Client: The target is a DUF4279 domain-containing protein from Stenotrophomonas: MACIRTYVTLRIFSESVDVGMIGELFCLAPTSIRVRNALSSKRFEREGSLWKYSSKDQLESIDPQDHIDWLLSRLSGSEKKFDHLRDAGCVADVFCFLETGEQGGFTMTSLQMGTLCSLGLDLTWDIYRAEVQA

The starting nanobody, numbered sequentially, is: EVQLVESGGGLVQPGGSLTLSCAASGFTVSSYQTAWYRQAPGKKRELVAGINSRGSTYYMDSVKGRFTISRDNAKNSVYLQMNSLRAEDTAVYYCARIELDGPRGELRTHWGQGTLVTVSS

A model of the two together, with the target as the first chain:
Amino acid sequence: MACIRTYVTLRIFSESVDVGMIGELFCLAPTSIRVRNALSSKRFEREGSLWKYSSKDQLESIDPQDHIDWLLSRLSGSEKKFDHLRDAGCVADVFCFLETGEQGGFTMTSLQMGTLCSLGLDLTWDIYRAEVQA
Amino acid sequence: EVQLVESGGGLVQPGGSLTLSCAASGFTVSSYQTAWYRQAPGKKRELVAGINSRGSTYYMDSVKGRFTISRDNAKNSVYLQMNSLRAEDTAVYYCARIELDGPRGELRTHWGQGTLVTVSS
Repeated sequence: MACIRTYVTLRIFSESVDVGMIGELFCLAPTSIRVRNALSSKRFEREGSLWKYSSKDQLESIDPQDHIDWLLSRLSGSEKKFDHLRDAGCVADVFCFLETGEQGGFTMTSLQMGTLCSLGLDLTWDIYRAEVQA
Repeated sequence: EVQLVESGGGLVQPGGSLTLSCAASGFTVSSYQTAWYRQAPGKKRELVAGINSRGSTYYMDSVKGRFTISRDNAKNSVYLQMNSLRAEDTAVYYCARIELDGPRGELRTHWGQGTLVTVSS
């Protein structure tokens, strides 16, 4: 396996829902939040808050499957919670960071894909090749 | 290239109905979340309704029960059926493809040009 660093992050973006309510809904403390910038004057940026729950620094594995399983085990049974958030206009996905030294891959199981589907969560992959330093 | 072209706007009386269309090209509409936004004069652009890649729909409270979003995959198009229109629905309506950007988690949106809906007696 050429993977040298990986983690996954549940992301919930909201233009209308308070980020504190999201944590209460899932009974999960967020690993980070970005609060809506109500004072922004930029015409083309959208005001919104971001609630994140990440395996980064929570799990020592370099196997992407372990990080996906870590997250999904904590989201089991949350289908209706995600439905409520989407009914309020929230956007949710799972951000998957992967850094590799060489060409490599991994398998997502059909169970993992089925669970993501039932939760209505897309995976967003952000894949980097490790920099070579002199 | 990603393009979204709105149509179907016009002048309508209060209580009337309109159907807005959003024709997509450069991507498969069923693979992404698509939403309708609107911008009234002097106001910020606001979310109205959306449909995700699985076909699940959502609506803001101000339009729930009056508006219906739908998608026709064969025509690569999204529609907004607007019923029981009110003066406060007057706005330019925009169709948008929505995704979270990779590292920052901001909404990345691809906007259409907009179509004007005027509700006036």

Consultant: Every structure and effect on binding discussed here is computed, not measured.

Client: What does the binder edit Gly102→Pro do?

Consultant: This CDR3 glycine's backbone hydrogen-bonds to target Arg11. The calculation strongly disfavors proline, and no reliable docking emerges. Its rigid ring may distort the loop. The starting design remains the reference, our best so far.

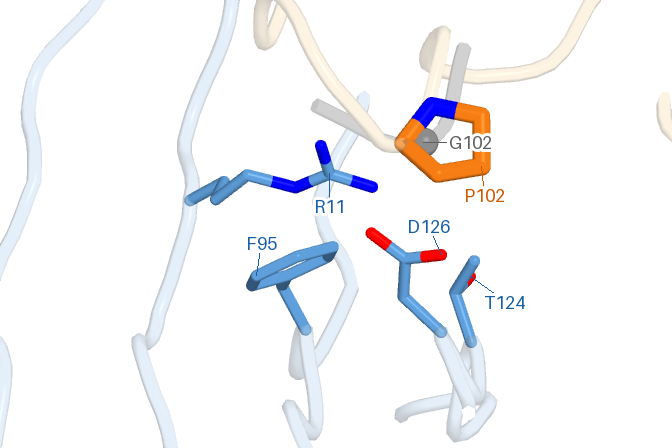
Gly102→Pro near target Arg11 and Phe95, with the old side chain gray, the new orange and target residues blue. Only one of the repeated predictions is pictured each time, with dashes for its possible hydrogen bonds; the text goes by what most predictions agree on, which may be fewer bonds.

Client: And Gln33→Glu/Asn52→Glu?

Consultant: Gln33 in CDR1 grazes target Val91, and Asn52 in CDR2 grazes target Arg86. The pair is heavily disfavored, leaving no convincing complex. Two added charges may be hard to accommodate, but neither can be blamed alone.

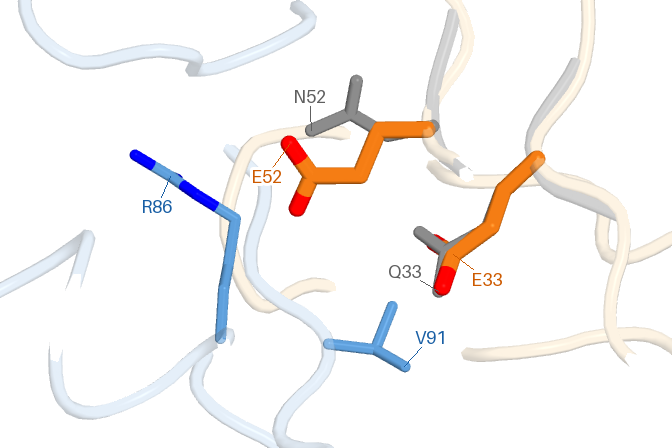
Gln33→Glu/Asn52→Glu overlaid on the reference pose, near target Arg86 and Val91.

Client: What about Arg54→Tyr/Leu107→Val?

Consultant: Arg54 in CDR2 hydrogen-bonds to the target's Cys117 backbone, near the likewise positive Arg86. Leu107 in CDR3 rests against target Phe13, Arg46 and Val91. This step is strongly disfavored, and the binder's placement becomes uncertain. A lost hydrogen bond or valine's shorter reach could be responsible.

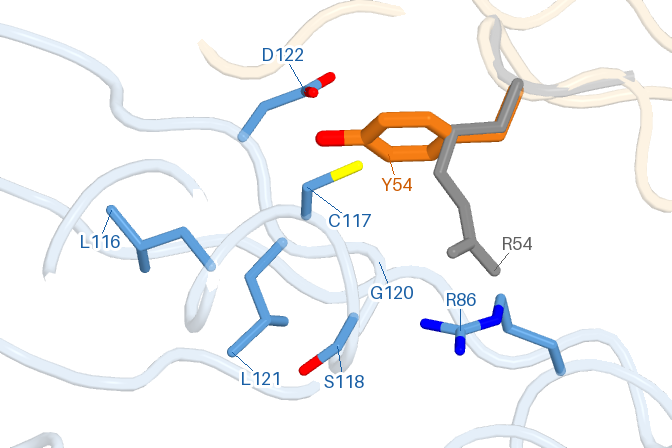
Arg54→Tyr overlaid on the reference pose, near target Arg86 and Cys117.

Client: How does Gly105→Asp/Thr109→Lys fare?

Consultant: Both lie in CDR3, where Gly105 bonds through its backbone to target Arg34 and Thr109 has no lasting contact. The calculation strongly favors the pair, which becomes the reference. Asp105 keeps the backbone bond, forms salt bridges with target Arg11 and Lys52, and lies against Leu50. Lys109 pairs with target Glu15. Matching charges probably outweigh the loss of binder Arg104's bond to target Arg34, though this step cannot divide the credit.

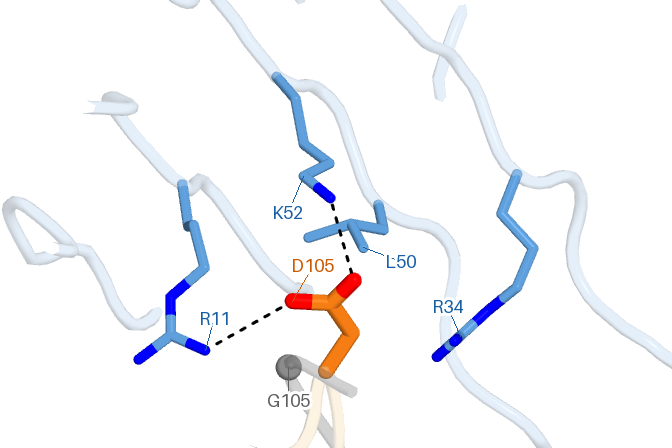
Gly105→Asp among target Arg11, Arg34, Leu50 and Lys52.

Client: What happens with Glu99→Gln?

Consultant: Glu99, in CDR3, has no stable partner on the target. The edit is favored and joins the reference. Glutamine has no partner either, but binder Leu100 and Asp101 regain contact with target Arg11, while binder Arg54 trades a salt bridge with target Asp83 for the Cys117 backbone bond. The effect seems indirect, perhaps through how the loop settles.

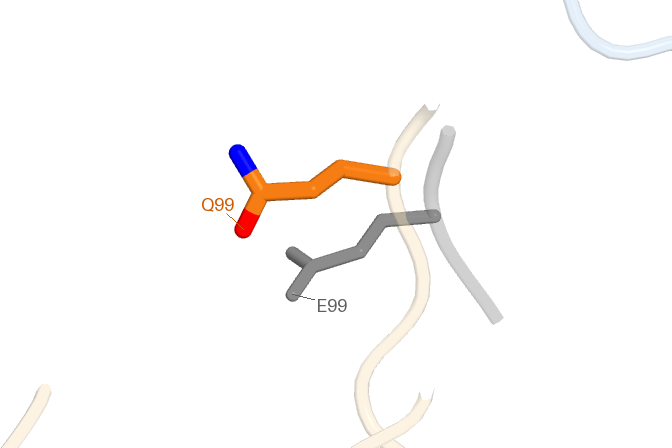
Gln replacing Glu at binder position 99, with no target residue close enough to draw.

Client: And Ile98→Val?

Consultant: Ile98, early in CDR3, makes no persistent target contact. The calculation is essentially indifferent, so the reference stands. Valine makes none either, which probably explains why losing a methyl matters little.

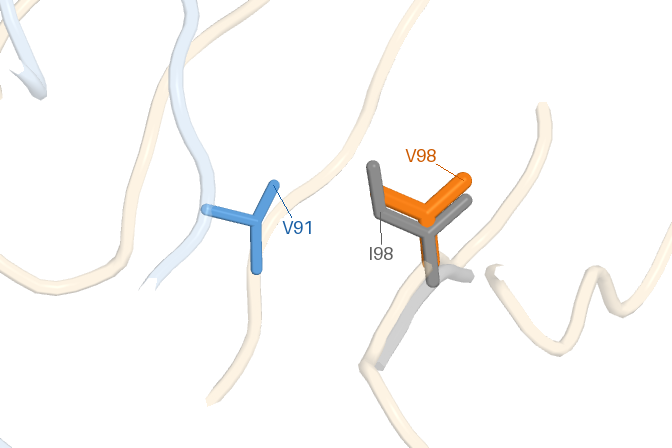
Ile98→Val with target Val91.

Client: What of Gln33→Leu/Asp105→Tyr?

Consultant: Gln33 skims target Val91, while Asp105 bridges target Arg11 and Lys52. The combination is sharply disfavored. Leucine still only skims, and tyrosine lies against target Arg11, Leu50 and Lys52 without salt bridges. Lost charge pairing is the likely cost, although the leucine may contribute.

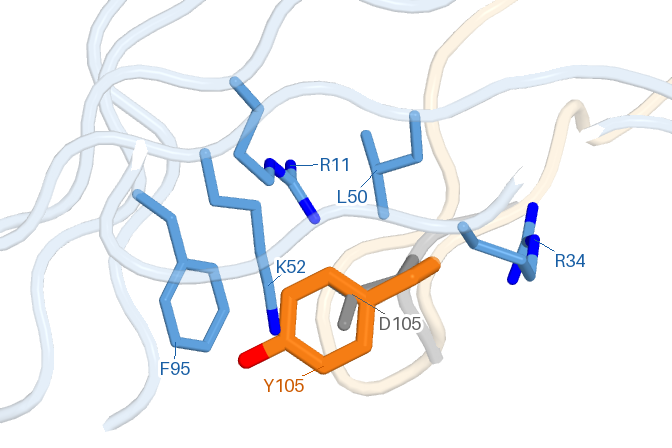
Asp105→Tyr beside target Arg11, Leu50 and Lys52.

Client: How about Gly102→Pro/Glu106→Gly?

Consultant: Gly102 now brushes target Arg11, Phe95 and Thr124, and Glu106 forms a salt bridge with target Arg34. The calculation disfavors this step. Proline settles against target Thr124, while Gly106 loses the bridge and scarcely reaches target Phe13. Both edits change backbone flexibility, so CDR3's shape may suffer.

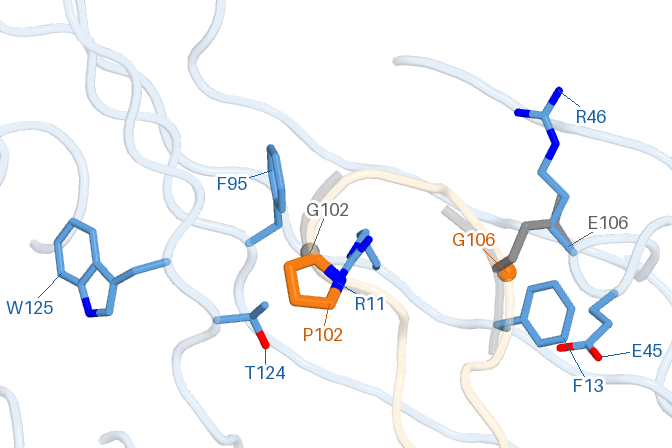
Gly102→Pro/Glu106→Gly near target Arg11, Phe13 and Thr124.

Client: And Asn52→Ser/Leu100→Tyr?

Consultant: Asn52 lightly meets target Arg86, while Leu100 nestles on the target's strands among Arg11, Phe13, Val91, Ala92 and Asp93. The pair is disfavored by a wide margin. Serine holds no contact. Tyrosine hydrogen-bonds to the target's Ala92 backbone but loses Arg11, and packing on target Glu15 and Ser16 disappears elsewhere. The larger ring may displace the binder, though its effect is not isolated.

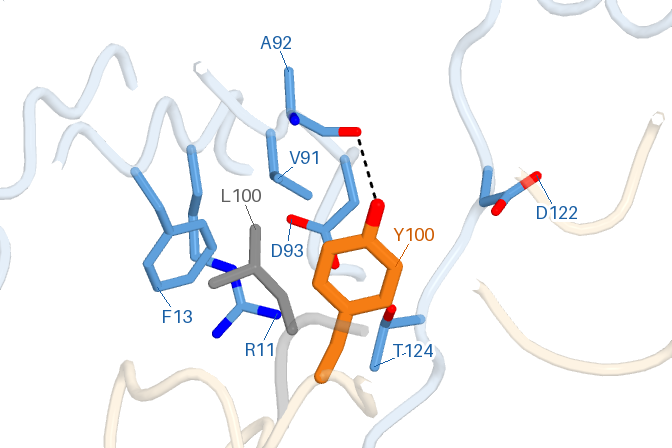
Leu100→Tyr among target Phe13, Val91, Ala92 and Asp93.

Client: What does Asp105→Ile do?

Consultant: The aspartate holds target Arg11, Lys52, Arg34 and Leu50. Replacing it is strongly disfavored. Isoleucine makes only glancing contacts and no salt bridges. As a single edit, this supports the idea that the site needs negative charge, which tyrosine also lacks.

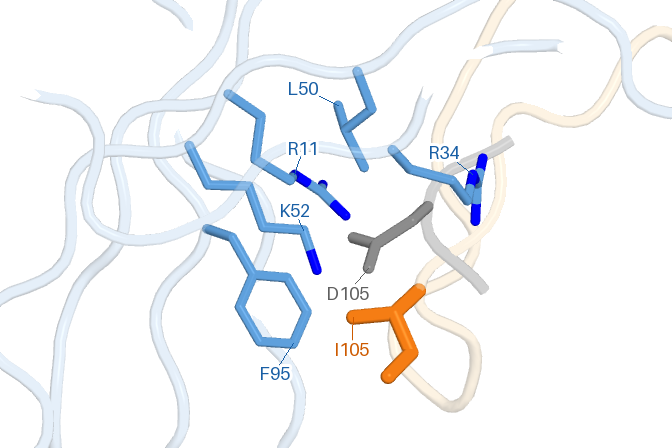
Asp105→Ile near target Arg11, Arg34, Leu50 and Lys52.

Client: And Leu100→Asp?

Consultant: Leucine covers the target patch around Phe13, Val91 and Asp93. The calculation heavily disfavors aspartate and finds no dependable binding arrangement. Burying a charge against nonpolar groups, next to another acid, is probably costly.

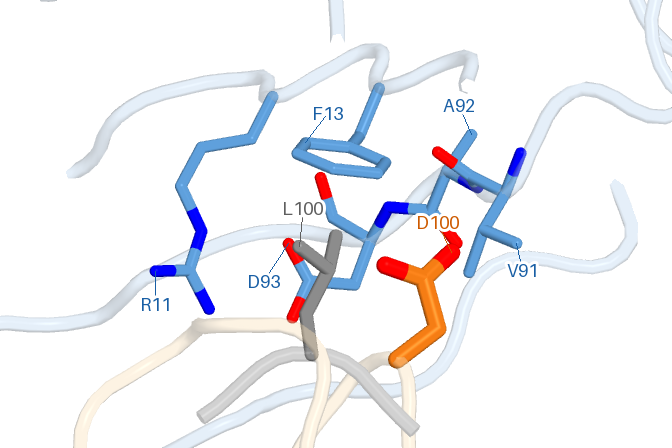
Leu100→Asp overlaid on the reference pose, near target Phe13, Val91 and Asp93.

Client: How does Pro103→Ser fare?

Consultant: This CDR3 proline just reaches target Asp126 and Tyr128. Serine is favored and enters the reference. It only grazes Asp126, but the backbone of binder Arg104 gains a hydrogen bond to target Arg11. A less constrained loop may allow that bond.

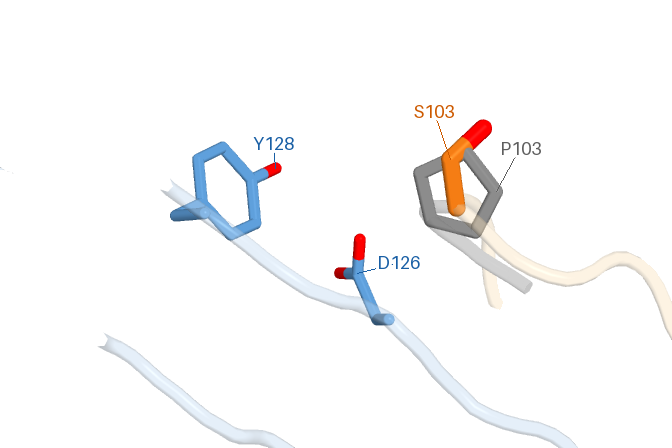
Pro103→Ser near target Asp126 and Tyr128.

Client: What about Lys109→Gly?

Consultant: Lys109 now forms salt bridges with target Glu15 and Glu47. Its removal is disfavored. Glycine reaches neither, suggesting that the lysine's charge pairing contributes in its own right.

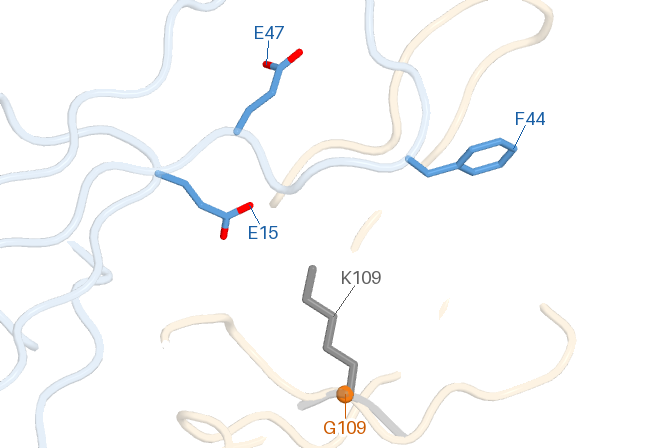
Lys109→Gly with target Glu15, Phe44 and Glu47.

Client: And Tyr58→Thr/Gly102→Glu?

Consultant: Tyr58 in CDR2 leans on target Gly89, and Gly102 skirts target Phe95, Thr124, Trp125 and Asp126. The calculation strongly disfavors the pair. Both new residues keep those contacts, although binder Met60 leaves target Ser16. The contacts do not explain so large a drop.

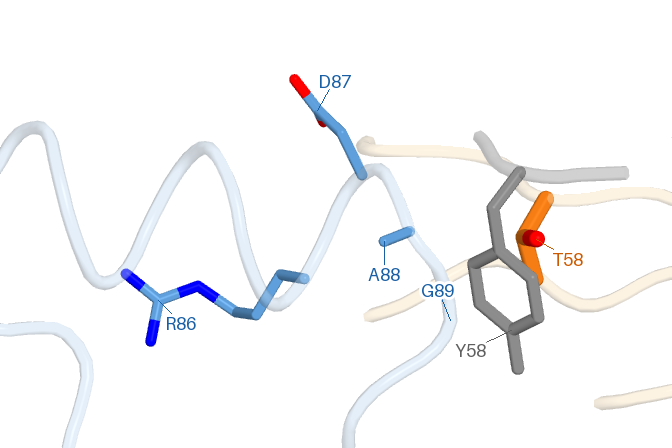
Tyr58→Thr beside target Arg86, Asp87, Ala88 and Gly89.

Client: What happens with Glu106→Trp?

Consultant: Glu106 pairs with target Arg34 but also sits near the target's negative Glu47. Tryptophan is neither favored nor disfavored, so the reference keeps glutamate. The ring lies against target Arg43, Phe44 and Glu47. New packing and reduced repulsion may offset the lost bridge.

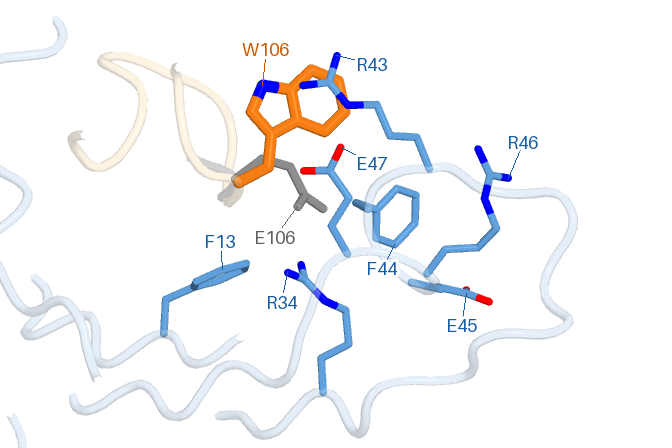
Glu106→Trp near target Arg34, Arg43, Phe44 and Glu47.

Client: And Leu107→Lys?

Consultant: Leu107 now fits against target Phe13, Glu15 and Val91. Lysine is sharply disfavored. It keeps Phe13 and gains a salt bridge with Glu15, but loses Val91. The bridge apparently cannot replace leucine's nonpolar fit.

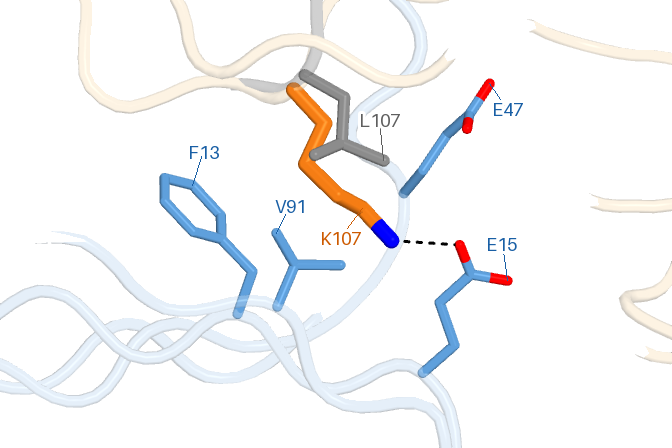
Leu107→Lys among target Phe13, Glu15 and Val91.

Client: What does Ser56→Lys do?

Consultant: Ser56 in CDR2 has faint contact with target Asp87. The calculation disfavors the edit. Lysine rests on Asp87, and binder Gln33 and Asn52 gain hydrogen bonds, but binder Arg54 loses its hold on target Arg86 and Cys117. CDR2 may shift at a net cost.

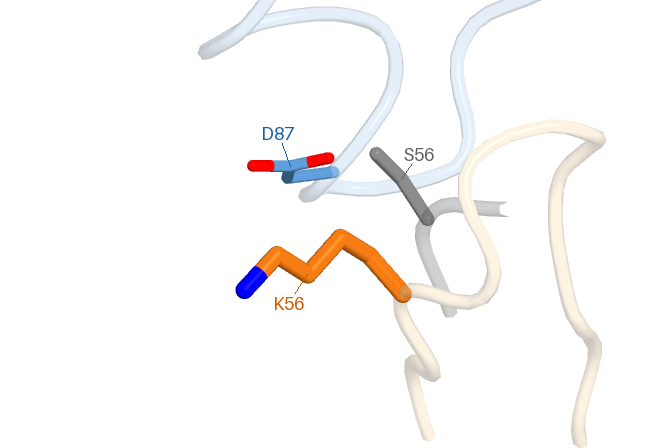
Ser56→Lys beside target Asp87.

Client: Which design comes out best?

Consultant: The one carrying Glu99→Gln/Pro103→Ser/Gly105→Asp/Thr109→Lys, strongly favored over the start and with a confidently predicted interface: EVQLVESGGGLVQPGGSLTLSCAASGFTVSSYQTAWYRQAPGKKRELVAGINSRGSTYYMDSVKGRFTISRDNAKNSVYLQMNSLRAEDTAVYYCARIQLDGSRDELRKHWGQGTLVTVSS

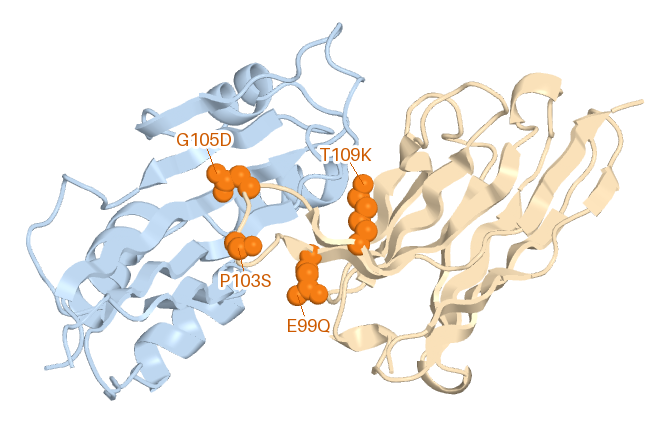
The final complex, with the target pale blue, the binder pale orange and side chains that differ from the start as orange spheres.

Client: So what does this target want from a binder?

Consultant: The predictions favor a CDR3 that combines nonpolar packing with matched charges. Binder Leu100 and Leu107 cover target Phe13 and Val91, an acidic residue at 105 meets target Arg11 and Lys52, and a basic one at 109 meets target Glu15 and Glu47. Glutamine at 99 and serine at 103 seem to help indirectly. Binder Tyr37, Arg54, Tyr58 and Met60 supply surrounding contacts, while 98 tolerates valine and 106 tryptophan.

They disfavor aspartate or lysine on the nonpolar patch, loss of the charge at 105 or 109, proline at 102 and lysine at 56. An extra hydrogen bond or salt bridge is not expected to help if it costs established packing.